# Mutating a nanobody against a SPOR domain-containing protein

The target is a SPOR domain-containing protein from Acetobacteraceae.

Target sequence: TLAALPAAAAPPSPVRSTGGVVVQLGALDSESGARSEWDRLARRAPEALQGRTPQVLRFERDGYPTMWRLRTGGFDSRDSASSFCDTIKSRGGACAVIGG

Starting nanobody, numbered sequentially rather than by an antibody scheme: QVQLVESGGGSVQAGGSLRLSCAASGQTSSVYYYGWFRQAPGKEREGVAALYLGDGTTYYADSVKGRFTVSLDNAKNTVYLQMNSLKPEDTALYYCAAKLNDFNLWYDEDLYSYWGQGTQVTVSA

A model of the two together, with the target as the first chain:
């Protein structure tokens, strides 16, 4: 059954061409809003975001306004993503580990 | 760690009612939302309803508003989905899920960390 899997769980990837675990830092009502949130977090936690890139992903569902998810990846493990999220939260940001 | 077990699925005729149950156990104090999702054959899984534990606010997909009600029995750690006026379009595998973050995007399945095994609901014309 597929019911027990996390929403982000794909079958185990035999090759991780980039880090497999990602975090979500926000869901904003505009693309520019998502990019501004990245800039804000980069000012508050520069060492955490150094070398990382934003993923701004359109998210649409019938009957709901379009949102833009702000994510970043490149984590080797769920533990490293969790540590990153702890740092982000300590600096006033939101963070949730997705996948892994 | 949160474990979720659904029950209450079955077959009914259109216009009928069913109540789904989702027994939650483990570190349930960390849960911000319980959500119900469903997946019909050949379709993407979609959000149906959710309950925010902070203030009790409930959320519903437009297709089920007025017919479905989500609720929580805190004493039993059991989430319910009351489904009334069922339609053949409601036929699907229904999943209970727990969201351990307070992002308000209740219908984004990626934000839910723990999932039940699913319970089948079949509605005959």

Every structure and every effect on binding described here comes from computation, not experiment.

1. The first mutant carries p.Glu109Val in the nanobody's CDR3 loop, where the glutamate has no lasting contact with the target. It is a poorer predicted binder, so the starting sequence remains the working design. The mutant cannot be placed reliably on the target, and no lost contact explains why.

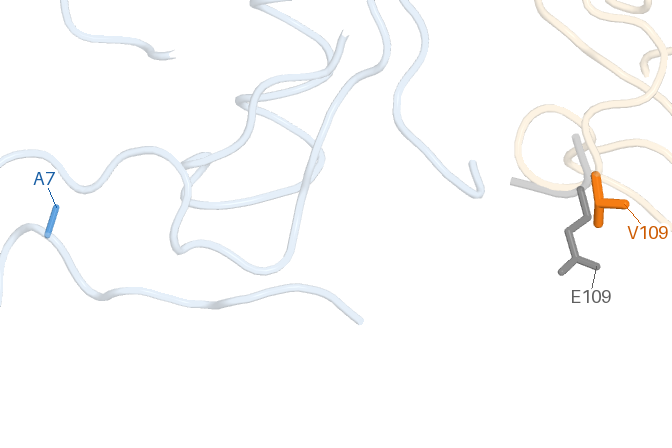
The p.Glu109Val site, with the old side chain in gray, the new one in orange and target Ala7 in blue. Each close-up shows one of several predicted models, with close polar atoms joined by dashes; some don't hold up in repeat predictions, and the text doesn't count them.

2. Next door, p.Asp110Glu lengthens an aspartate that forms salt bridges with target Arg69 and Arg71 and lies against Ile98. This is predicted to be beneficial and enters the working design. Glutamate keeps the arginine pairings but leaves Ile98. As the nanobody shifts, its Leu105 reaches target Ala27 and Met67, while its Leu111 eases away from target Gln24. The extra methylene probably lets the carboxylate reach the arginines from a more comfortable loop position.

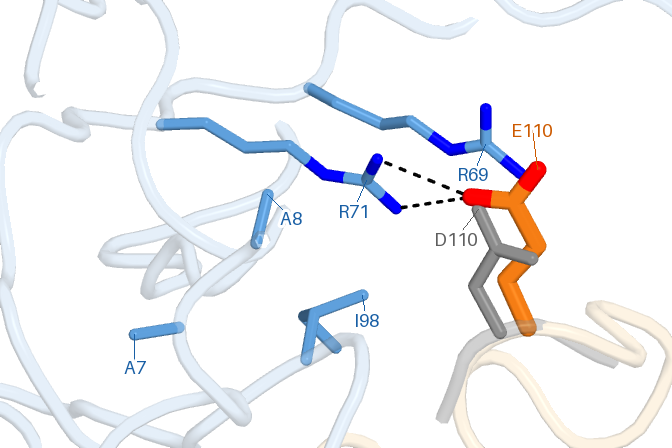
The p.Asp110Glu site with target Arg69, Arg71 and Ile98.

3. With p.Glu110Arg, the charge facing target Arg69 and Arg71 is reversed. The predicted loss is large, and Glu110 stays. No dependable binding mode emerges, most likely because a positive side chain now repels the arginines that the carboxylate attracted.

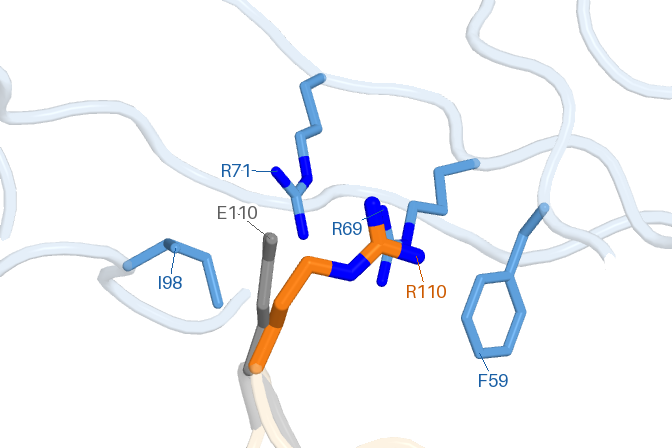
The p.Glu110Arg mutant laid onto the earlier pose, with target Phe59, Arg69, Arg71 and Ile98.

4. The mutation p.Glu110Lys replaces the same arginine-bound glutamate with a flexible amine. It is expected to reduce affinity and is not kept. Lys110 finds no stable partner, and binder Asp108 loses its salt bridge to target Arg69. The nanobody moves so that its Gly47 and Ala61 meet target Tyr64 and its Asp62 makes a backbone hydrogen bond with target Gly63. Charge repulsion is again the likely cause, and the new contacts apparently do not compensate.

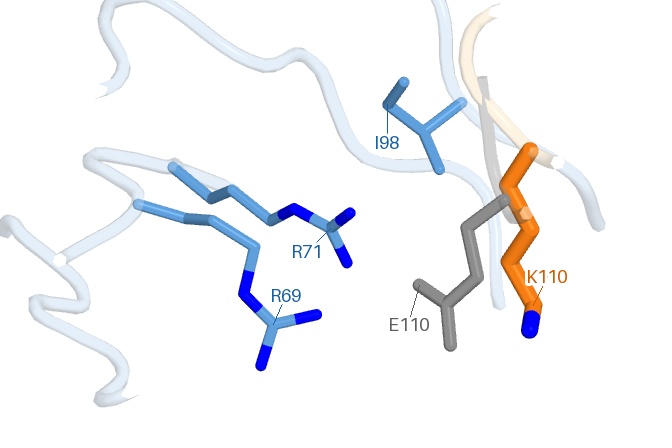
The p.Glu110Lys site with target Arg69, Arg71 and Ile98.

5. In p.Leu105Gln, an amide replaces a CDR3 leucine that rests against target Ala27, Phe59 and Met67. The mutant is a better predicted binder and becomes the working design. The pose adjusts, and glutamine only grazes Ala27 and Met67, so added contact is not the explanation. Perhaps this position lies at the rim, where a polar side chain can remain solvated.

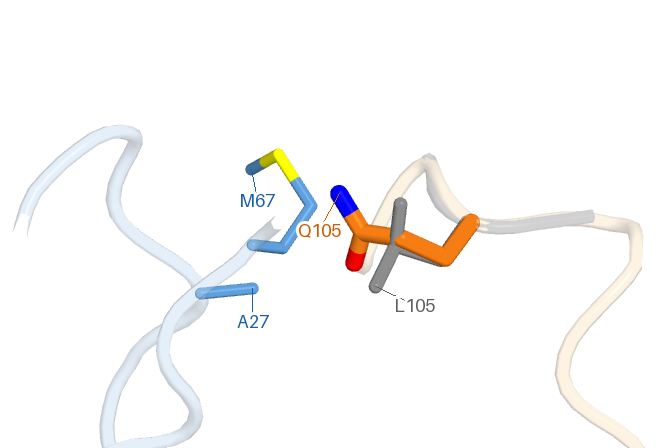
The p.Leu105Gln site with target Ala27 and Met67, the old binder laid onto the new pose.

6. This mutant combines p.Phe103Ile, p.Asp108Lys and p.Glu109Met in CDR3. Phe103 covers a target patch formed by Gln24, Leu25, Gly26, Ala94, Cys95 and Ala96. Asp108 touches target Phe59 and pairs with Arg69, while Glu109 has no regular partner. The set is predicted to be strongly deleterious and is dropped. No convincing complex forms in the model. Removing the flat ring and putting lysine beside Arg69 are both plausible causes, but they cannot be separated.

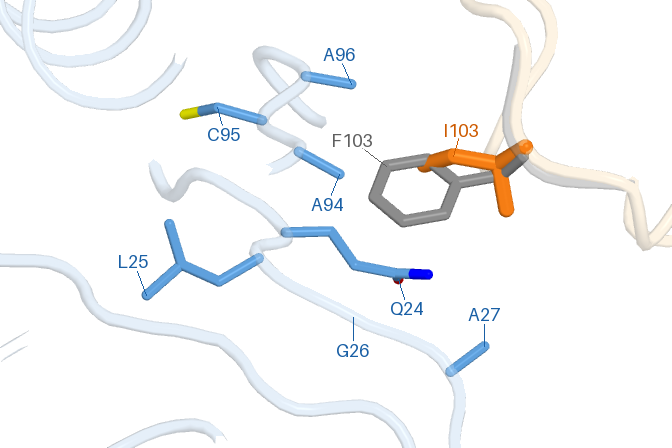
The p.Phe103Ile site, with the mutant laid onto the earlier pose, beside target Gln24 to Ala27 and Ala94 to Ala96.

7. Next come p.Phe103Lys, p.Tyr107His and p.Asp108Tyr. Phe103 and Asp108 have the contacts just described. Tyr107, also in CDR3, lies against target Phe59, Arg61 and Tyr64, with a backbone hydrogen bond to Arg61. The combination is expected to hurt badly, and the working design stands. The mutant's placement is uncertain. It alters aromatic contacts and removes a salt-bridging charge at once, so no single mutation can be blamed.

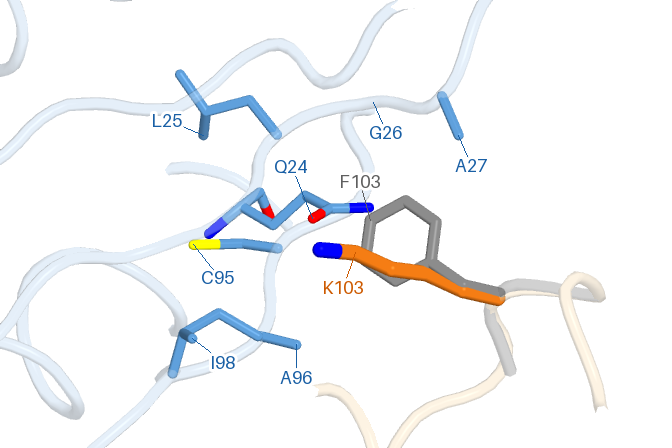
The p.Phe103Lys site, with the mutant laid onto the earlier pose, beside target Gln24 to Ala27, Cys95, Ala96 and Ile98.

8. On its own, p.Tyr107Leu puts an aliphatic side chain where the ring meets target Phe59, Arg61 and Tyr64. The result is a much poorer predicted binder, so tyrosine stays. Leucine touches the same residues, but the backbone hydrogen bond to Arg61 disappears. In the altered pose, binder Phe103 and Gln105 settle against target Ala27, and Gln105 also against Met67. Hydrophobicity alone seems insufficient here, and tyrosine's shape or hydroxyl may matter.

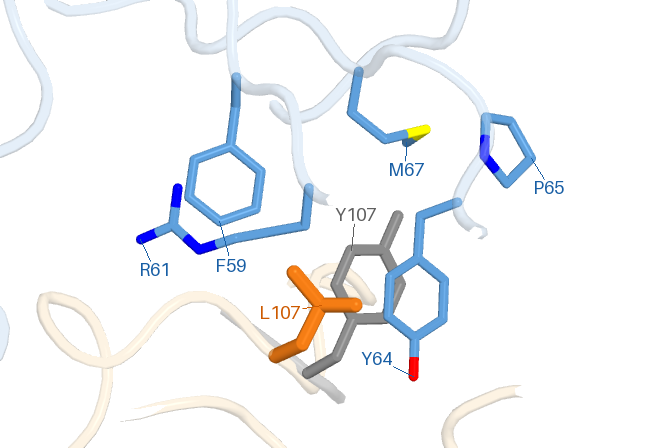
The p.Tyr107Leu site with target Phe59, Arg61 and Tyr64.

9. Here p.Phe103Ile accompanies p.Glu109Lys and p.Leu111Pro. Phe103 sits over the patch around target Gly26 and Ala96, Glu109 is unpaired, and Leu111 brushes target Gln24 and Ile98. A large predicted loss follows, and none is retained. The mutant has no trustworthy placement. Losing the ring is again suspect, although the charge reversal or proline's restriction of the CDR3 backbone could also be responsible.

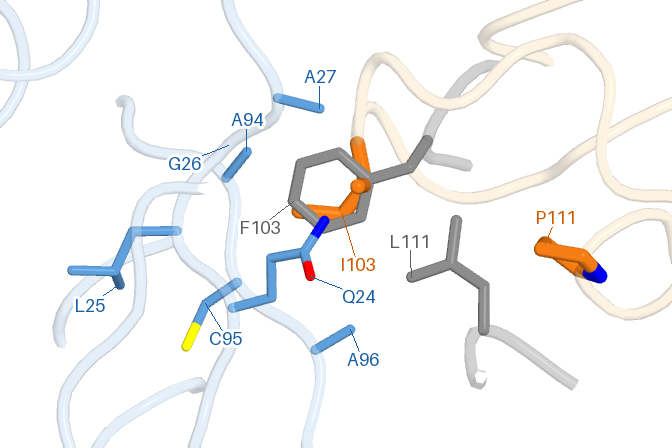
The p.Phe103Ile and p.Leu111Pro sites with target Gln24 to Ala27 and Ala94 to Ala96.

10. With p.Gln105Trp, an indole replaces the glutamine that skims target Ala27 and Met67. This is expected to reduce affinity sharply, and Gln105 remains. The model gives no reliable complex to inspect. Since both leucine and glutamine are accommodated, tryptophan may simply be too bulky and rigid for this position.

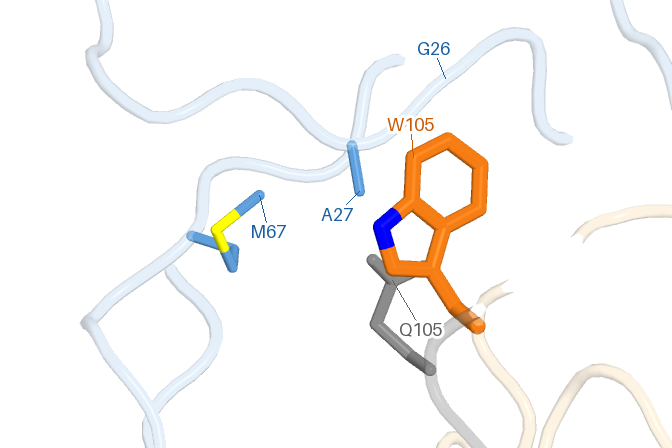
The p.Gln105Trp site with target Gly26, Ala27 and Met67.

11. This mutant joins p.Thr28Ile in CDR1 with p.Leu100Asp and p.Asn104Pro in CDR3, all at positions without persistent target contact. Together they are expected to enhance affinity, and all three enter the working design. The pose changes, yet the new side chains do not engage the target either, so their contacts offer no explanation. An indirect effect on loop conformation is possible, but it cannot be assigned to one mutation.

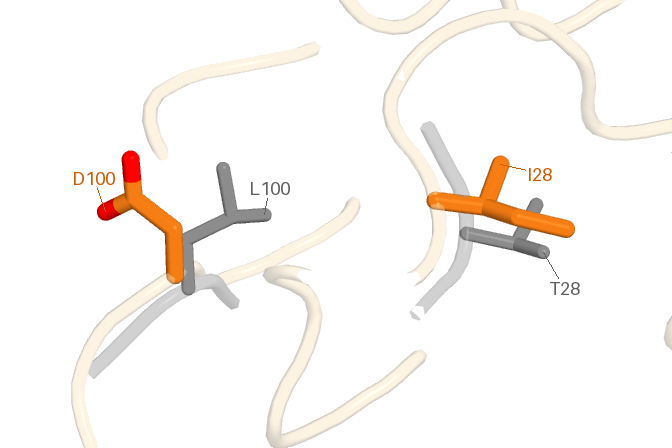
The p.Leu100Asp and p.Thr28Ile sites, with no target residue close enough to draw.

12. The mutation p.Glu110Lys returns in this new background, where the glutamate still bridges target Arg69 and Arg71. It is predicted to be strongly deleterious and is discarded. This time no credible binding mode appears. The result supports the inference that these arginines need a negative partner.

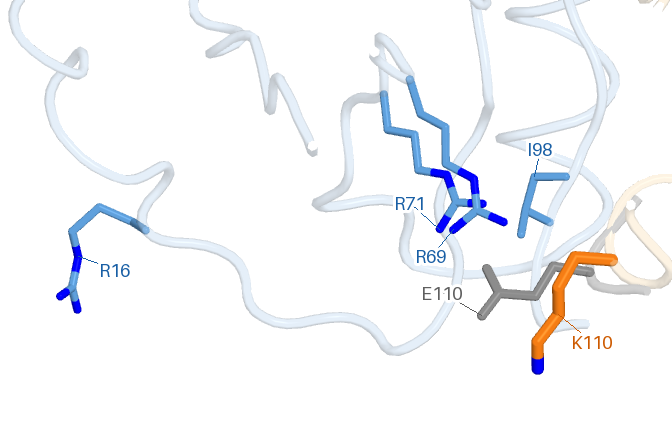
The p.Glu110Lys site with target Arg16, Arg69, Arg71 and Ile98.

13. Two CDR2 mutations, p.Tyr52Asn and p.Gly54Arg, come with the CDR3 reversion p.Pro104Asn. None of the outgoing residues consistently touches the target. The set is predicted to be neutral, leaving the working design unchanged. The replacements also stay off the target, which probably explains the tolerance. Pro104 looks dispensable, unless the CDR2 mutations offset its removal.

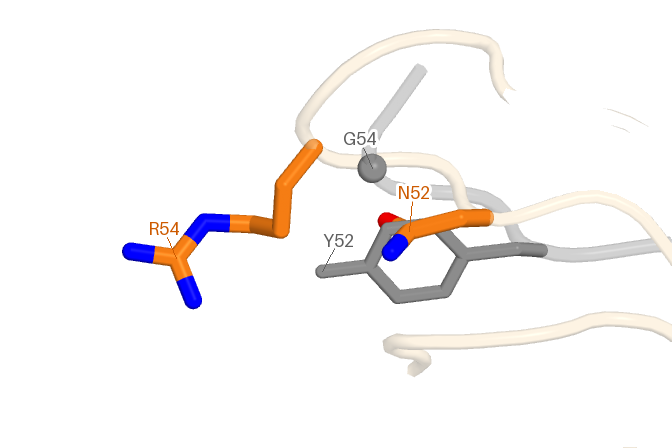
The p.Tyr52Asn and p.Gly54Arg sites, with no target residue near enough to show.

14. In p.Tyr107Phe, the ring lying against target Phe59, Arg61 and Tyr64 sheds its hydroxyl. This mutant is a far poorer predicted binder and is set aside. Phenylalanine stays against Tyr64 and makes a backbone hydrogen bond to it, but leaves Phe59 and Arg61. The nanobody resettles, bringing its Pro104, Gln105 and Glu110 against target Ala27, Phe59 and Ile98, respectively. Taken with the leucine result, this suggests that tyrosine's polar tip helps seat the ring, although no specific hydroxyl bond is evident.

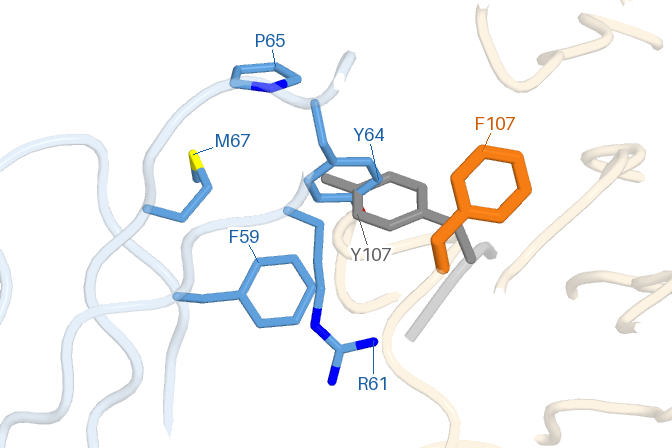
The p.Tyr107Phe site with target Phe59, Arg61 and Tyr64.

15. The next mutant carries p.Gln105Ala, p.Tyr107His and p.Asp108Glu. Gln105 lightly contacts target Ala27 and Met67, Tyr107 meets target Phe59, Arg61 and Tyr64, and Asp108 engages target Phe59 and Arg69. The predicted loss is large, so the working design is unchanged. The complex cannot be modelled with confidence. Histidine is a reasonable suspect given the sensitivity of position 107, but the shorter residue at 105 or the longer acid at 108 may contribute.

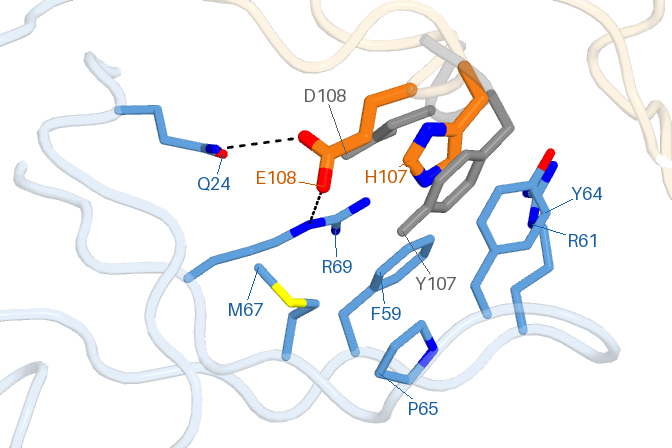
The p.Tyr107His and p.Asp108Glu sites with target Phe59, Arg61, Tyr64 and Arg69.

16. The mutation p.Glu109Ala trims a glutamate that, in the current working design, forms a salt bridge with target Arg61. It is expected neither to help nor to hurt, and Glu109 stays. The pose moves and alanine has no regular target contact. The bridge may be worth little, as is common for exposed ion pairs. The earlier predicted loss with valine might therefore reflect its β-branching or the different background.

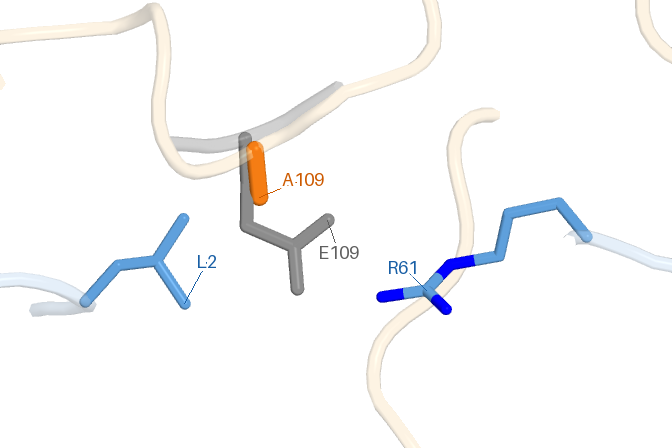
The p.Glu109Ala site with target Leu2 and Arg61.

The best design overall is mutant 11, which carries p.Thr28Ile, p.Leu100Asp, p.Asn104Pro, p.Leu105Gln and p.Asp110Glu. It is a far better predicted binder than the starting nanobody, and its interface is modelled with confidence.

Final sequence: QVQLVESGGGSVQAGGSLRLSCAASGQISSVYYYGWFRQAPGKEREGVAALYLGDGTTYYADSVKGRFTVSLDNAKNTVYLQMNSLKPEDTALYYCAAKDNDFPQWYDEELYSYWGQGTQVTVSA

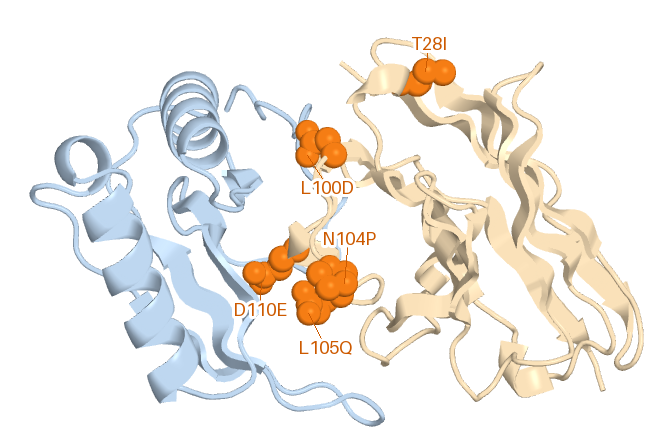
The whole final complex, with the target in pale blue, the binder in pale orange and side chains that differ from the start as orange spheres.

For this target, the predictions favor a CDR3 that combines aromatic and acidic side chains. The clearest preferences are glutamate at 110, facing target Arg69 and Arg71, and tyrosine at 107, against target Phe59, Arg61 and Tyr64. They also favor keeping Phe103 over the patch around target Gly26 and Ala96, and Asp108 beside target Phe59 and Arg69, although these positions are only mutated in combinations. Binder Arg45, Asn101 and Trp106 complete the interface at target Pro14, Ala96 and Tyr64, respectively, and remain untested.

Glutamine is preferred to leucine at binder position 105, while 109 accepts glutamate or alanine. The predictions argue against a positive charge at 110, tryptophan at 105, valine at 109 in the starting background, and replacing Tyr107 with even so close a relative as phenylalanine.